A minibinder against a Sphingobacteriales VCBS repeat protein

A tryptophan, set among tyrosines on a run of strands, marks this site on the VCBS repeat-containing protein of Sphingobacteriales bacterium UPWRP_1. A helical, 65-residue minibinder meets the site mainly through its second and fourth helices. All structures and shifts in binding described here are computed, and none has been checked by experiment.

Target sequence, possibly one domain of the protein: MKTVLFYFAGMLNKNTATALFLLFTIAANPARIFAQEGPESISYDPNDPSNIVRQWEGPWNNNEGWTYWKGTMANNTATWLFDNNQGERRIGYDLNNDGRYERWQEELTLPGKPALQVYHWDYNQDGTDNTIAWAEAGNWIEKVWDANYDGLFDSWCSYTQPGCVQFIAASDCNLAEQKRAFDAAYKAYLEAQQGNATTQKYYYLLYQREDLIFKICKNINMR

Starting binder: MSELMERAKRAIRKIKNPVIRDYFLSQLKIFNGSITKEQAKRIVKLIEDNGGNPDFFELFDILFD

The predicted pose of the binder on its target:
């Protein structure tokens, strides 16, 4: 960990570091950014008319390529949805109205590919993700987490077995296999650069998954 | 399978917070056919035992198992 952080700090000028920081902040646990340009609508929960539901929506023009946004708030809980109208959605959940997402997700749809959902949790509410999980076409695939909350993903499980079985021993992690999976995902991501933004993001998220698992596997095997 | 899914939906509809309720209805639709009999039973039990105010993380964690 310290070696990677040192290289990033040592290799980046101030402007490059600022751009990289913004990307990590948005991807890890994006801060709530409100555009109050859409008209507010009010509705009442049909199950309990004392529950007032407030909604806002409208066009969105930001640096991340979103074209549409929607906010929904009730009972101190809010959701914020962003959509690029090219098959990508981002949805954040602020469960206690503190301006931070406790959970957020990315939903991507590409023609001819499984729908991809990537879920993010901030269980200790420190502003960074400590669990990430991937689902494809409604099936859970992989989960990684930071078991001791030190800011490093150190745990991994796969849904290809009954339940999500944690892989915590070196014998459970084949470094050569994980290197091949990482290399294949990286190659697919490079080839996706010829596609539109949603295609690039789809393969980035798959590459991110393999990158995280490979790093966990390397750490388990380090002596 | 469809009977268990309808029981889970009925339980989720009892969630008092409409934002959380609509969220879990949408997630159940995404994972259509992927949840097990045991997951459906755990969803129903968690919601009913908590009077329609289940812990959000506990409820979502059932979908992961």
């Amino acid at each position: 960990m310290k070696t990677v952080l040192f290289y990033f700090a040592g290799m980046l000028n101030k402007n490059t570091a600022t751009a990289l920081f913004l990307l990590f902040t948005i991807a890890a646990n994006p801060a709530r950014i409100f555009a109050q340009e859409g008209p507010e609508s009010i509705s009442y929960d049909p199950n309990d008319p004392s529950n007032i539901v407030r909604q806002w929506e409208g066009p969105w023009n930001n640096n991340e390529g979103w074209t549409y946004w929607k906010g929904t708030m009730a009972n101190n809980t809010a959701t914020w949805l962003f959509d690029n109208n090219q098959g990508e959605r981002r949805i954040g959940y602020d469960l206690n109205n503190d301006g931070r997402y406790e959970r957020w997700q990315e939903e991507l749809t590409l023609p001819g590919k499984p729908a991809l959902q990537v879920y993010h949790w901030d269980y200790n509410q420190d502003g960074t993700d400590n669990t990430i999980a991937w689902a494809e076409a409604g099936n859970w695939i992989e989960k990684v987490w930071d078991a001791n909350y030190d800011g490093l993903f150190d745990s991994w499980c796969s849904y290809t077995q009954p339940g999500c079985v944690q892989f915590i021993a070196a014998s459970d992690c084949n470094l050569a296999e994980q290197k091949r999976a990482f290399d294949a995902a990286y190659k697919a991501y490079l080839e996706a650069q010829q596609g539109n933004a949603t295609t690039q993001k789809y393969y980035y998220l798959l590459y991110q998954r393999e990158d995280l698992i490979f790093k966990i596997c390397k750490n388990i095997n380090m002596r | 399978m469809s009977e268990l899914m309808e029981r889970a939906k009925r339980a989720i509809r009892k969630i008092k917070n409409p934002v959380i309720r609509d969220y879990f209805l949408s997630q159940l639709k995404i994972f259509n056919g992927s949840i097990t009999k045991e997951q459906a039973k755990r969803i129903v039990k968690l919601i009913e035992d908590n009077g329609g105010n289940p812990d959000f993380f506990e409820l979502f964690d059932i979908l992961f198992d």

1. The first variant combines Ser26Tyr in helix 2 with Phe64Met in helix 4. Ser26 has no lasting contact, while Phe64 lies against target Trp121 and Trp140 and hydrogen-bonds through its backbone to Tyr159. Computed binding goes up sharply, and this becomes the working design. Tyr26 reaches target Ile91 and hydrogen-bonds to Glu107, and Met64 adds Lys143 to the old contacts. A longer side chain at 26 and a flexible one at 64 probably cover more surface, though their shares cannot be separated.

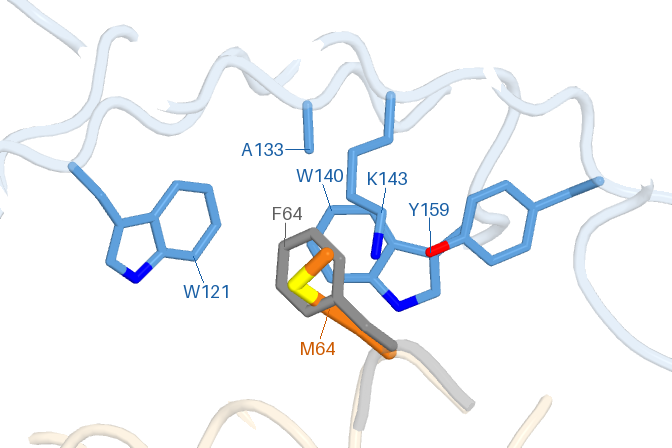
Phe64Met beside target Trp121, Trp140 and Lys143, with the old side chain gray, the new one orange and target residues blue. Here and below, any dashes link polar atoms that lie close in one sampled model; the text goes by what most predictions agree on, which may be fewer bonds.

2. Phe60Tyr and Asp61Leu alter neighbors in helix 4. Phe60 sits among target Tyr119, Trp121 and Trp140, whereas Asp61 only grazes Tyr123. The pair is predicted to be strongly deleterious. The model cannot place the variant reliably, so any explanation is tentative, but the added hydroxyl may be hard to accommodate among those rings.

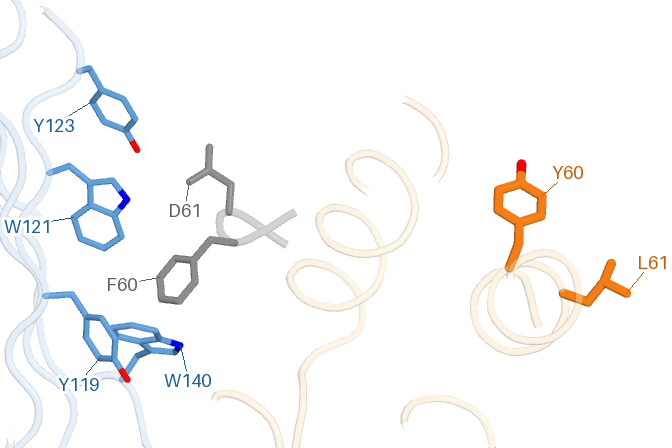
Phe60Tyr and Asp61Leu overlaid on the earlier pose, near target Tyr119, Trp121, Tyr123 and Trp140.

3. Val19Ala comes with Phe57Asp. Val19, early in helix 2, touches target Thr72, Met73, Ala74, Thr77 and Thr79; Phe57, in helix 4, touches Leu95, Glu102, Trp121 and Tyr123. The changes are predicted to improve binding, and both join the working design. Ala19 rests on target Ala78 and makes a backbone hydrogen bond to Thr79, while Asp57 forms a salt bridge with Arg103 and still touches Tyr123. Binder Asp22 gains a hydrogen bond to target Thr72, although binder Arg21 loses its salt bridge to Asp45. Closer seating of helix 2, the new charge pair, or both may account for the gain.

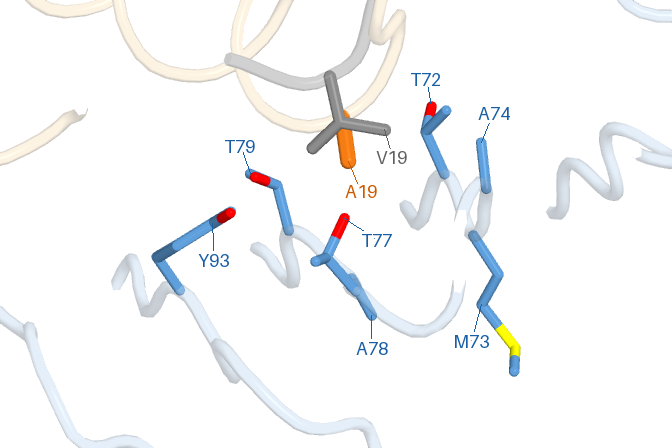
Val19Ala beside target Thr72, Ala74, Thr77, Ala78 and Thr79.

4. Asp22Phe replaces the helix 2 residue that hydrogen-bonds to target Thr72, and Asp55Glu lengthens a loop residue with no regular partner. By the model, this variant is far less likely to bind. No dependable pose emerges. Exchanging a hydrogen-bonding carboxylate for a bulky ring is the more plausible cause.

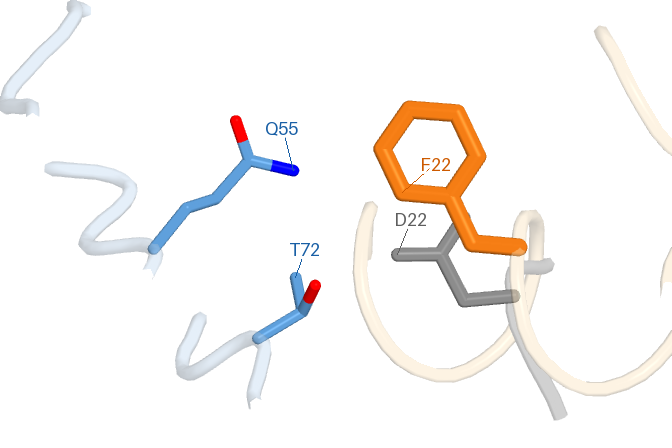
Asp22Phe superimposed on the earlier pose, near target Gln55 and Thr72.

5. Tyr23Trp is paired with Asp61Tyr. In helix 2, Tyr23 lies on target Thr79, Ile91 and Tyr93 and hydrogen-bonds to Gln105; Asp61 just brushes Tyr123. Computed binding goes down. Trp23 keeps most of these partners but trades Tyr93 for Trp121, and Tyr61 finds no stable contact. The larger ring at 23 may fit less well, or the tyrosine at 61 may carry the cost.

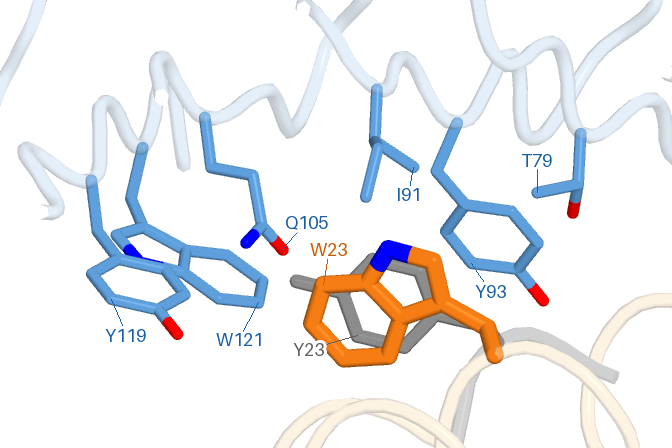
Tyr23Trp among target Thr79, Ile91, Tyr93, Gln105 and Trp121.

6. Next are Gln27Phe and Met64Val. Gln27, in helix 2, hydrogen-bonds to target Gln105 and Tyr119, and Met64 touches Trp140 and Lys143. The combination is predicted to impair binding severely. Phe27 lies against target Tyr119 and Trp140 but cannot make either hydrogen bond, and the shorter Val64 touches Trp121 in place of Lys143. Binder Tyr26 also leaves target Leu81. The added hydrophobic contact apparently does not repay these losses.

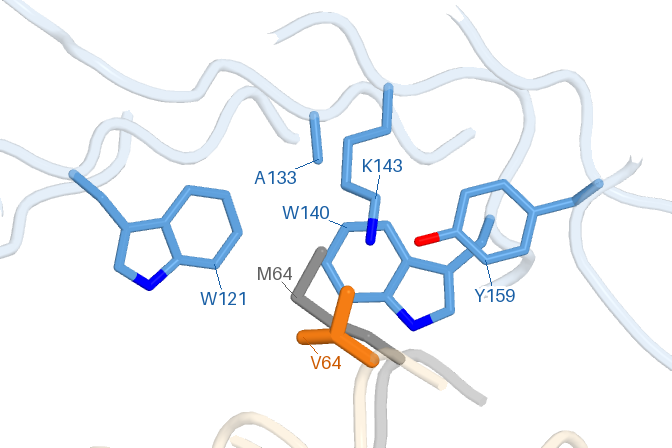
Met64Val near target Trp121, Trp140 and Lys143.

7. Tyr23Asn removes the ring that spans target Thr79, Ile91 and Tyr93, while Leu63Phe changes a helix 4 residue whose backbone hydrogen-bonds to Trp140. The model rates the variant less likely to bind. Phe63 preserves that bond, but Asn23 reaches only target Tyr93, and binder Ala19 and Ile20 lose packing nearby. Asparagine is probably too small to cover this patch.

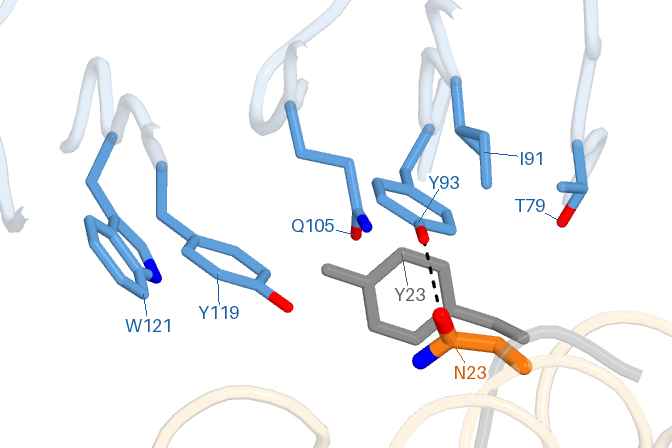
Tyr23Asn beside target Thr79, Ile91, Tyr93 and Gln105.

8. Pro18Lys and Gln27Arg add two positive charges to helix 2. Pro18 nestles against target Val53, Thr72 and Ala74, and Gln27 bonds to Gln105 and Tyr119. Computed binding drops steeply. The binder's position becomes uncertain. Lysine may suit the compact, uncharged patch poorly, and arginine cannot accept hydrogen bonds as glutamine does.

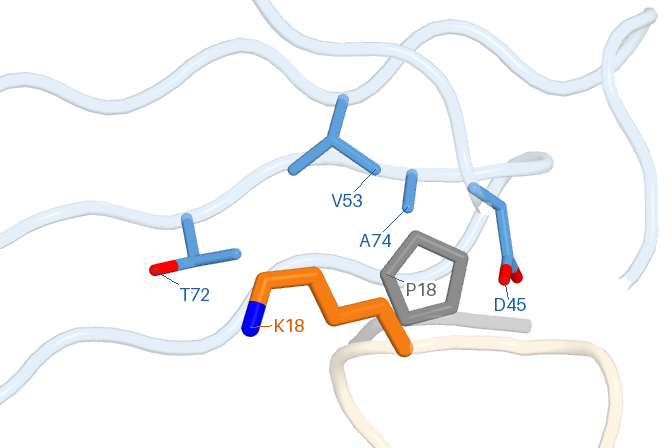
Pro18Lys near target Asp45, Val53, Thr72 and Ala74.

9. Ala19Tyr and Tyr23Ile fall one helical turn apart. Ala19 meets target Ala78 and Thr79, and Tyr23 supplies both packing and a hydrogen bond to Gln105. Together they are predicted to be highly deleterious. With no trustworthy pose, the cause is conjecture: tyrosine may crowd the close approach at 19, while isoleucine gives up the ring and hydroxyl at 23.

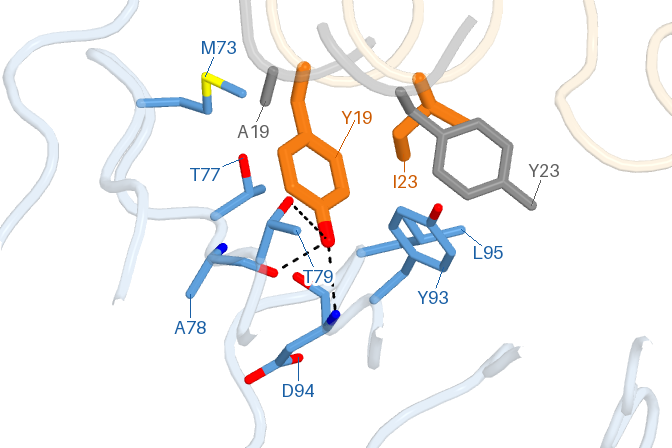
Ala19Tyr and Tyr23Ile near target Thr77, Ala78, Thr79 and Tyr93.

10. Arg13Glu reverses a charge in helix 1 that has no persistent partner, and Phe60Met replaces the ring lying on target Tyr119, Trp121 and Trp140. The effect is predicted to be neutral, and the working design stays as it is. Glu13 likewise makes no lasting contact, and Met60 touches all three aromatic residues. This suggests that hydrophobic bulk matters more at 60 than aromaticity does.

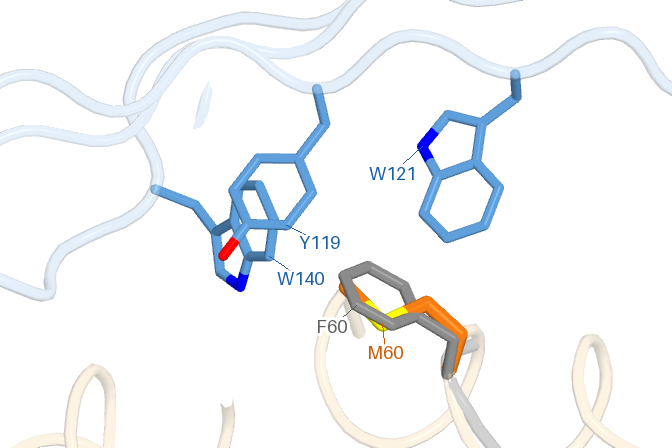
Phe60Met against target Tyr119, Trp121 and Trp140.

11. Pro18Glu accompanies Asp57Tyr. The proline contacts target Val53, Thr72 and Ala74, and the aspartate pairs with Arg103. Binding is predicted to be heavily impaired, and the model settles on no clear arrangement. Tyrosine cannot keep the salt bridge, but the earlier Phe57 allowed a pose without it, so the charge at 18 may be at least as costly.

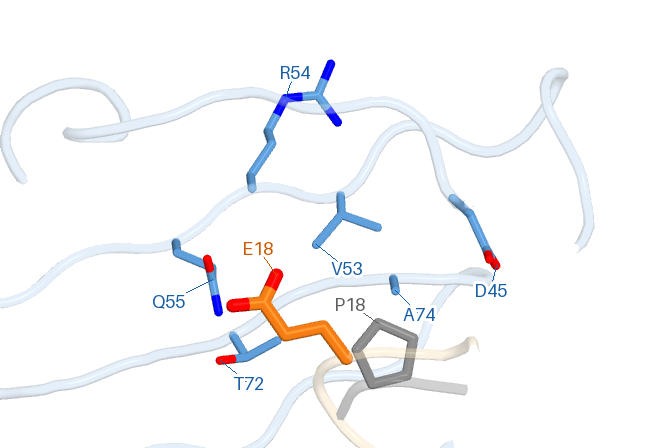
Pro18Glu laid onto the earlier pose, near target Asp45, Val53, Thr72 and Ala74.

12. Tyr26Ser and Met64Phe restore two starting residues. In the working design, Tyr26 touches target Leu81 and Ile91 and hydrogen-bonds to Arg89 and Glu107, while Met64 contacts Trp140, Lys143 and Tyr159. Computed binding falls a long way. Ser26 loses all four partners, and Phe64 lies on target Trp121, Ala133 and Trp140, without Lys143 or Tyr159. Binder Ala19 and Asp22 lose their hydrogen bonds too, hinting that the seating of helix 2 depends on one or both replaced residues.

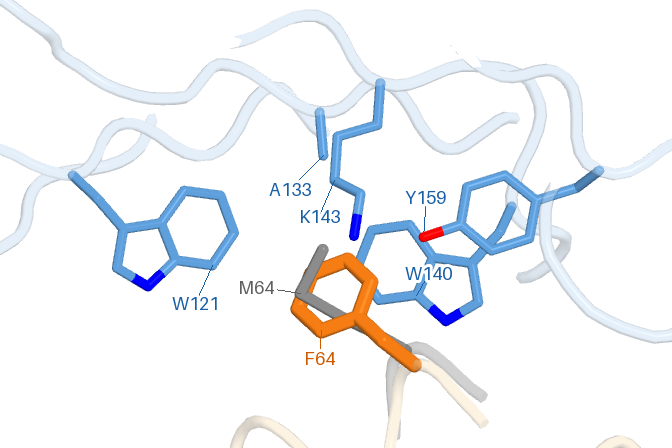
Met64Phe among target Trp121, Ala133, Trp140, Lys143 and Tyr159.

13. Lys16Gln changes a loop residue resting on target Asn47, and Asp57Val replaces the partner of Arg103. This variant is much less likely to bind, by the model. It cannot be positioned with confidence. Valine removes the salt bridge without offering the broad packing of the original phenylalanine, though the change at 16 may contribute.

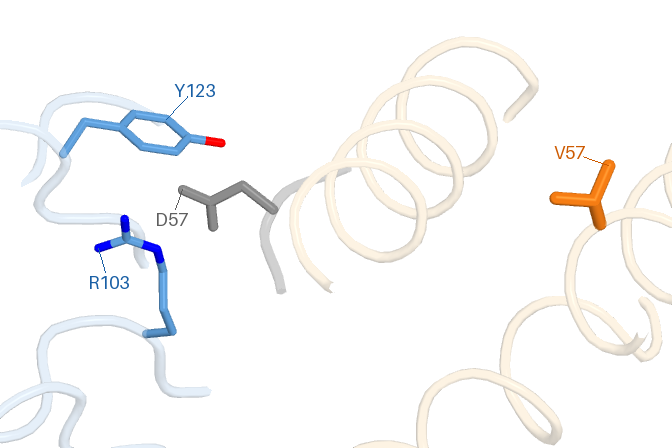
Asp57Val overlaid on the earlier pose, beside target Arg103 and Tyr123.

14. Phe56Gln and Met64Trp both lie in helix 4. Phe56 leans on target Tyr93 and Arg103, and Met64 on Trp140 and Lys143. The predicted effect is strongly deleterious. Gln56 retains only a hydrogen bond to Tyr93. Trp64 spreads over target Tyr119, Trp121, Ala133 and Trp140 but misses Lys143, and binder Phe60 loses Trp140. The large indole may displace its neighbor, compounding the lost packing at 56.

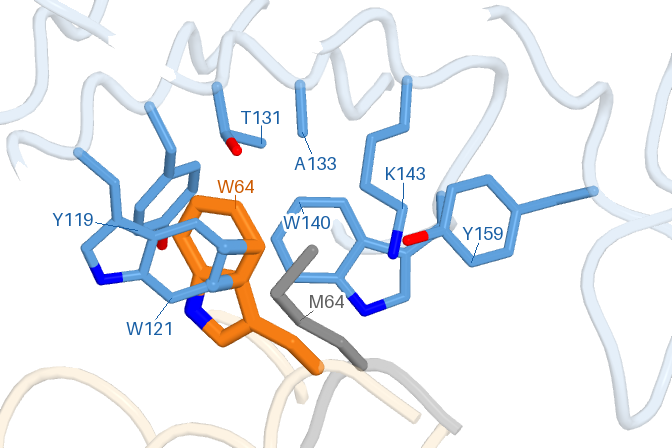
Met64Trp among target Tyr119, Trp121, Ala133, Trp140 and Lys143.

15. Ala19Asp and Phe56Arg put charges where the binder packs against target Ala78 and against Tyr93 and Arg103, respectively. Computed binding goes down markedly, and no credible pose is found. A carboxylate at 19 would probably be costly to bury, and an arginine at 56 could repel target Arg103.

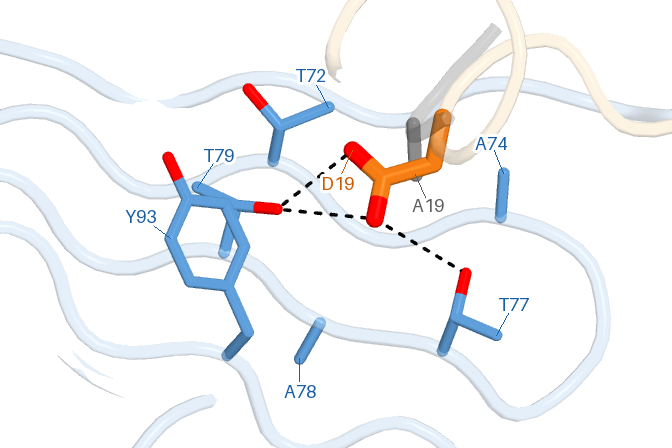
Ala19Asp near target Thr77, Ala78, Thr79 and Tyr93.

The best design overall is variant 3, which carries Val19Ala, Ser26Tyr, Phe57Asp and Phe64Met. It is predicted to bind far better than the start, and its interface is modelled with confidence.

Final binder: MSELMERAKRAIRKIKNPAIRDYFLYQLKIFNGSITKEQAKRIVKLIEDNGGNPDFDELFDILMD

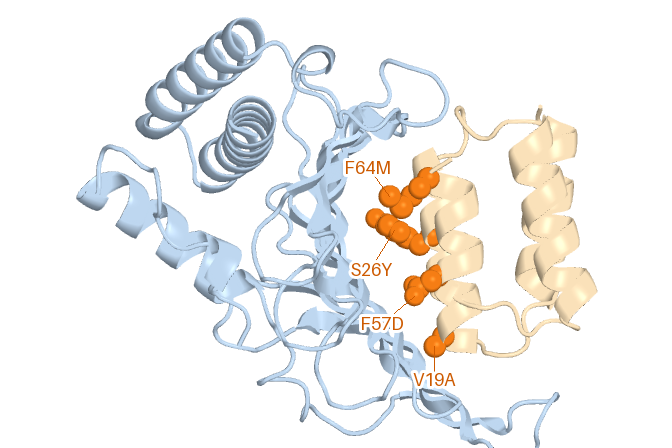
The final complex, with the target pale blue, the binder pale orange and side chains that differ from the start as orange spheres.

The predictions favor a helix 2 that begins with compact, uncharged residues, Pro18 and Ala19, against target Val53, Ala74 and Ala78. Further along, they favor side chains that both pack and hydrogen-bond: Tyr23 toward target Ile91 and Gln105, Tyr26 toward Leu81, Arg89 and Glu107, and Gln27 toward Gln105 and Tyr119. Binder Asp22 adds a bond to target Thr72, and Phe31, never varied, covers Tyr119 and Trp140.

On helix 4, the predictions favor Phe56 and Asp57 around target Arg103, phenylalanine or methionine at 60 on the aromatic cluster, and a flexible Met64 reaching Trp140 and Lys143. They weigh against charge at 18, 19 or 56, large rings at 19, 22 or 64, and giving up the polar contacts at 26, 27 or 57. Because every change was tried in a pair, these single-position preferences remain inferences.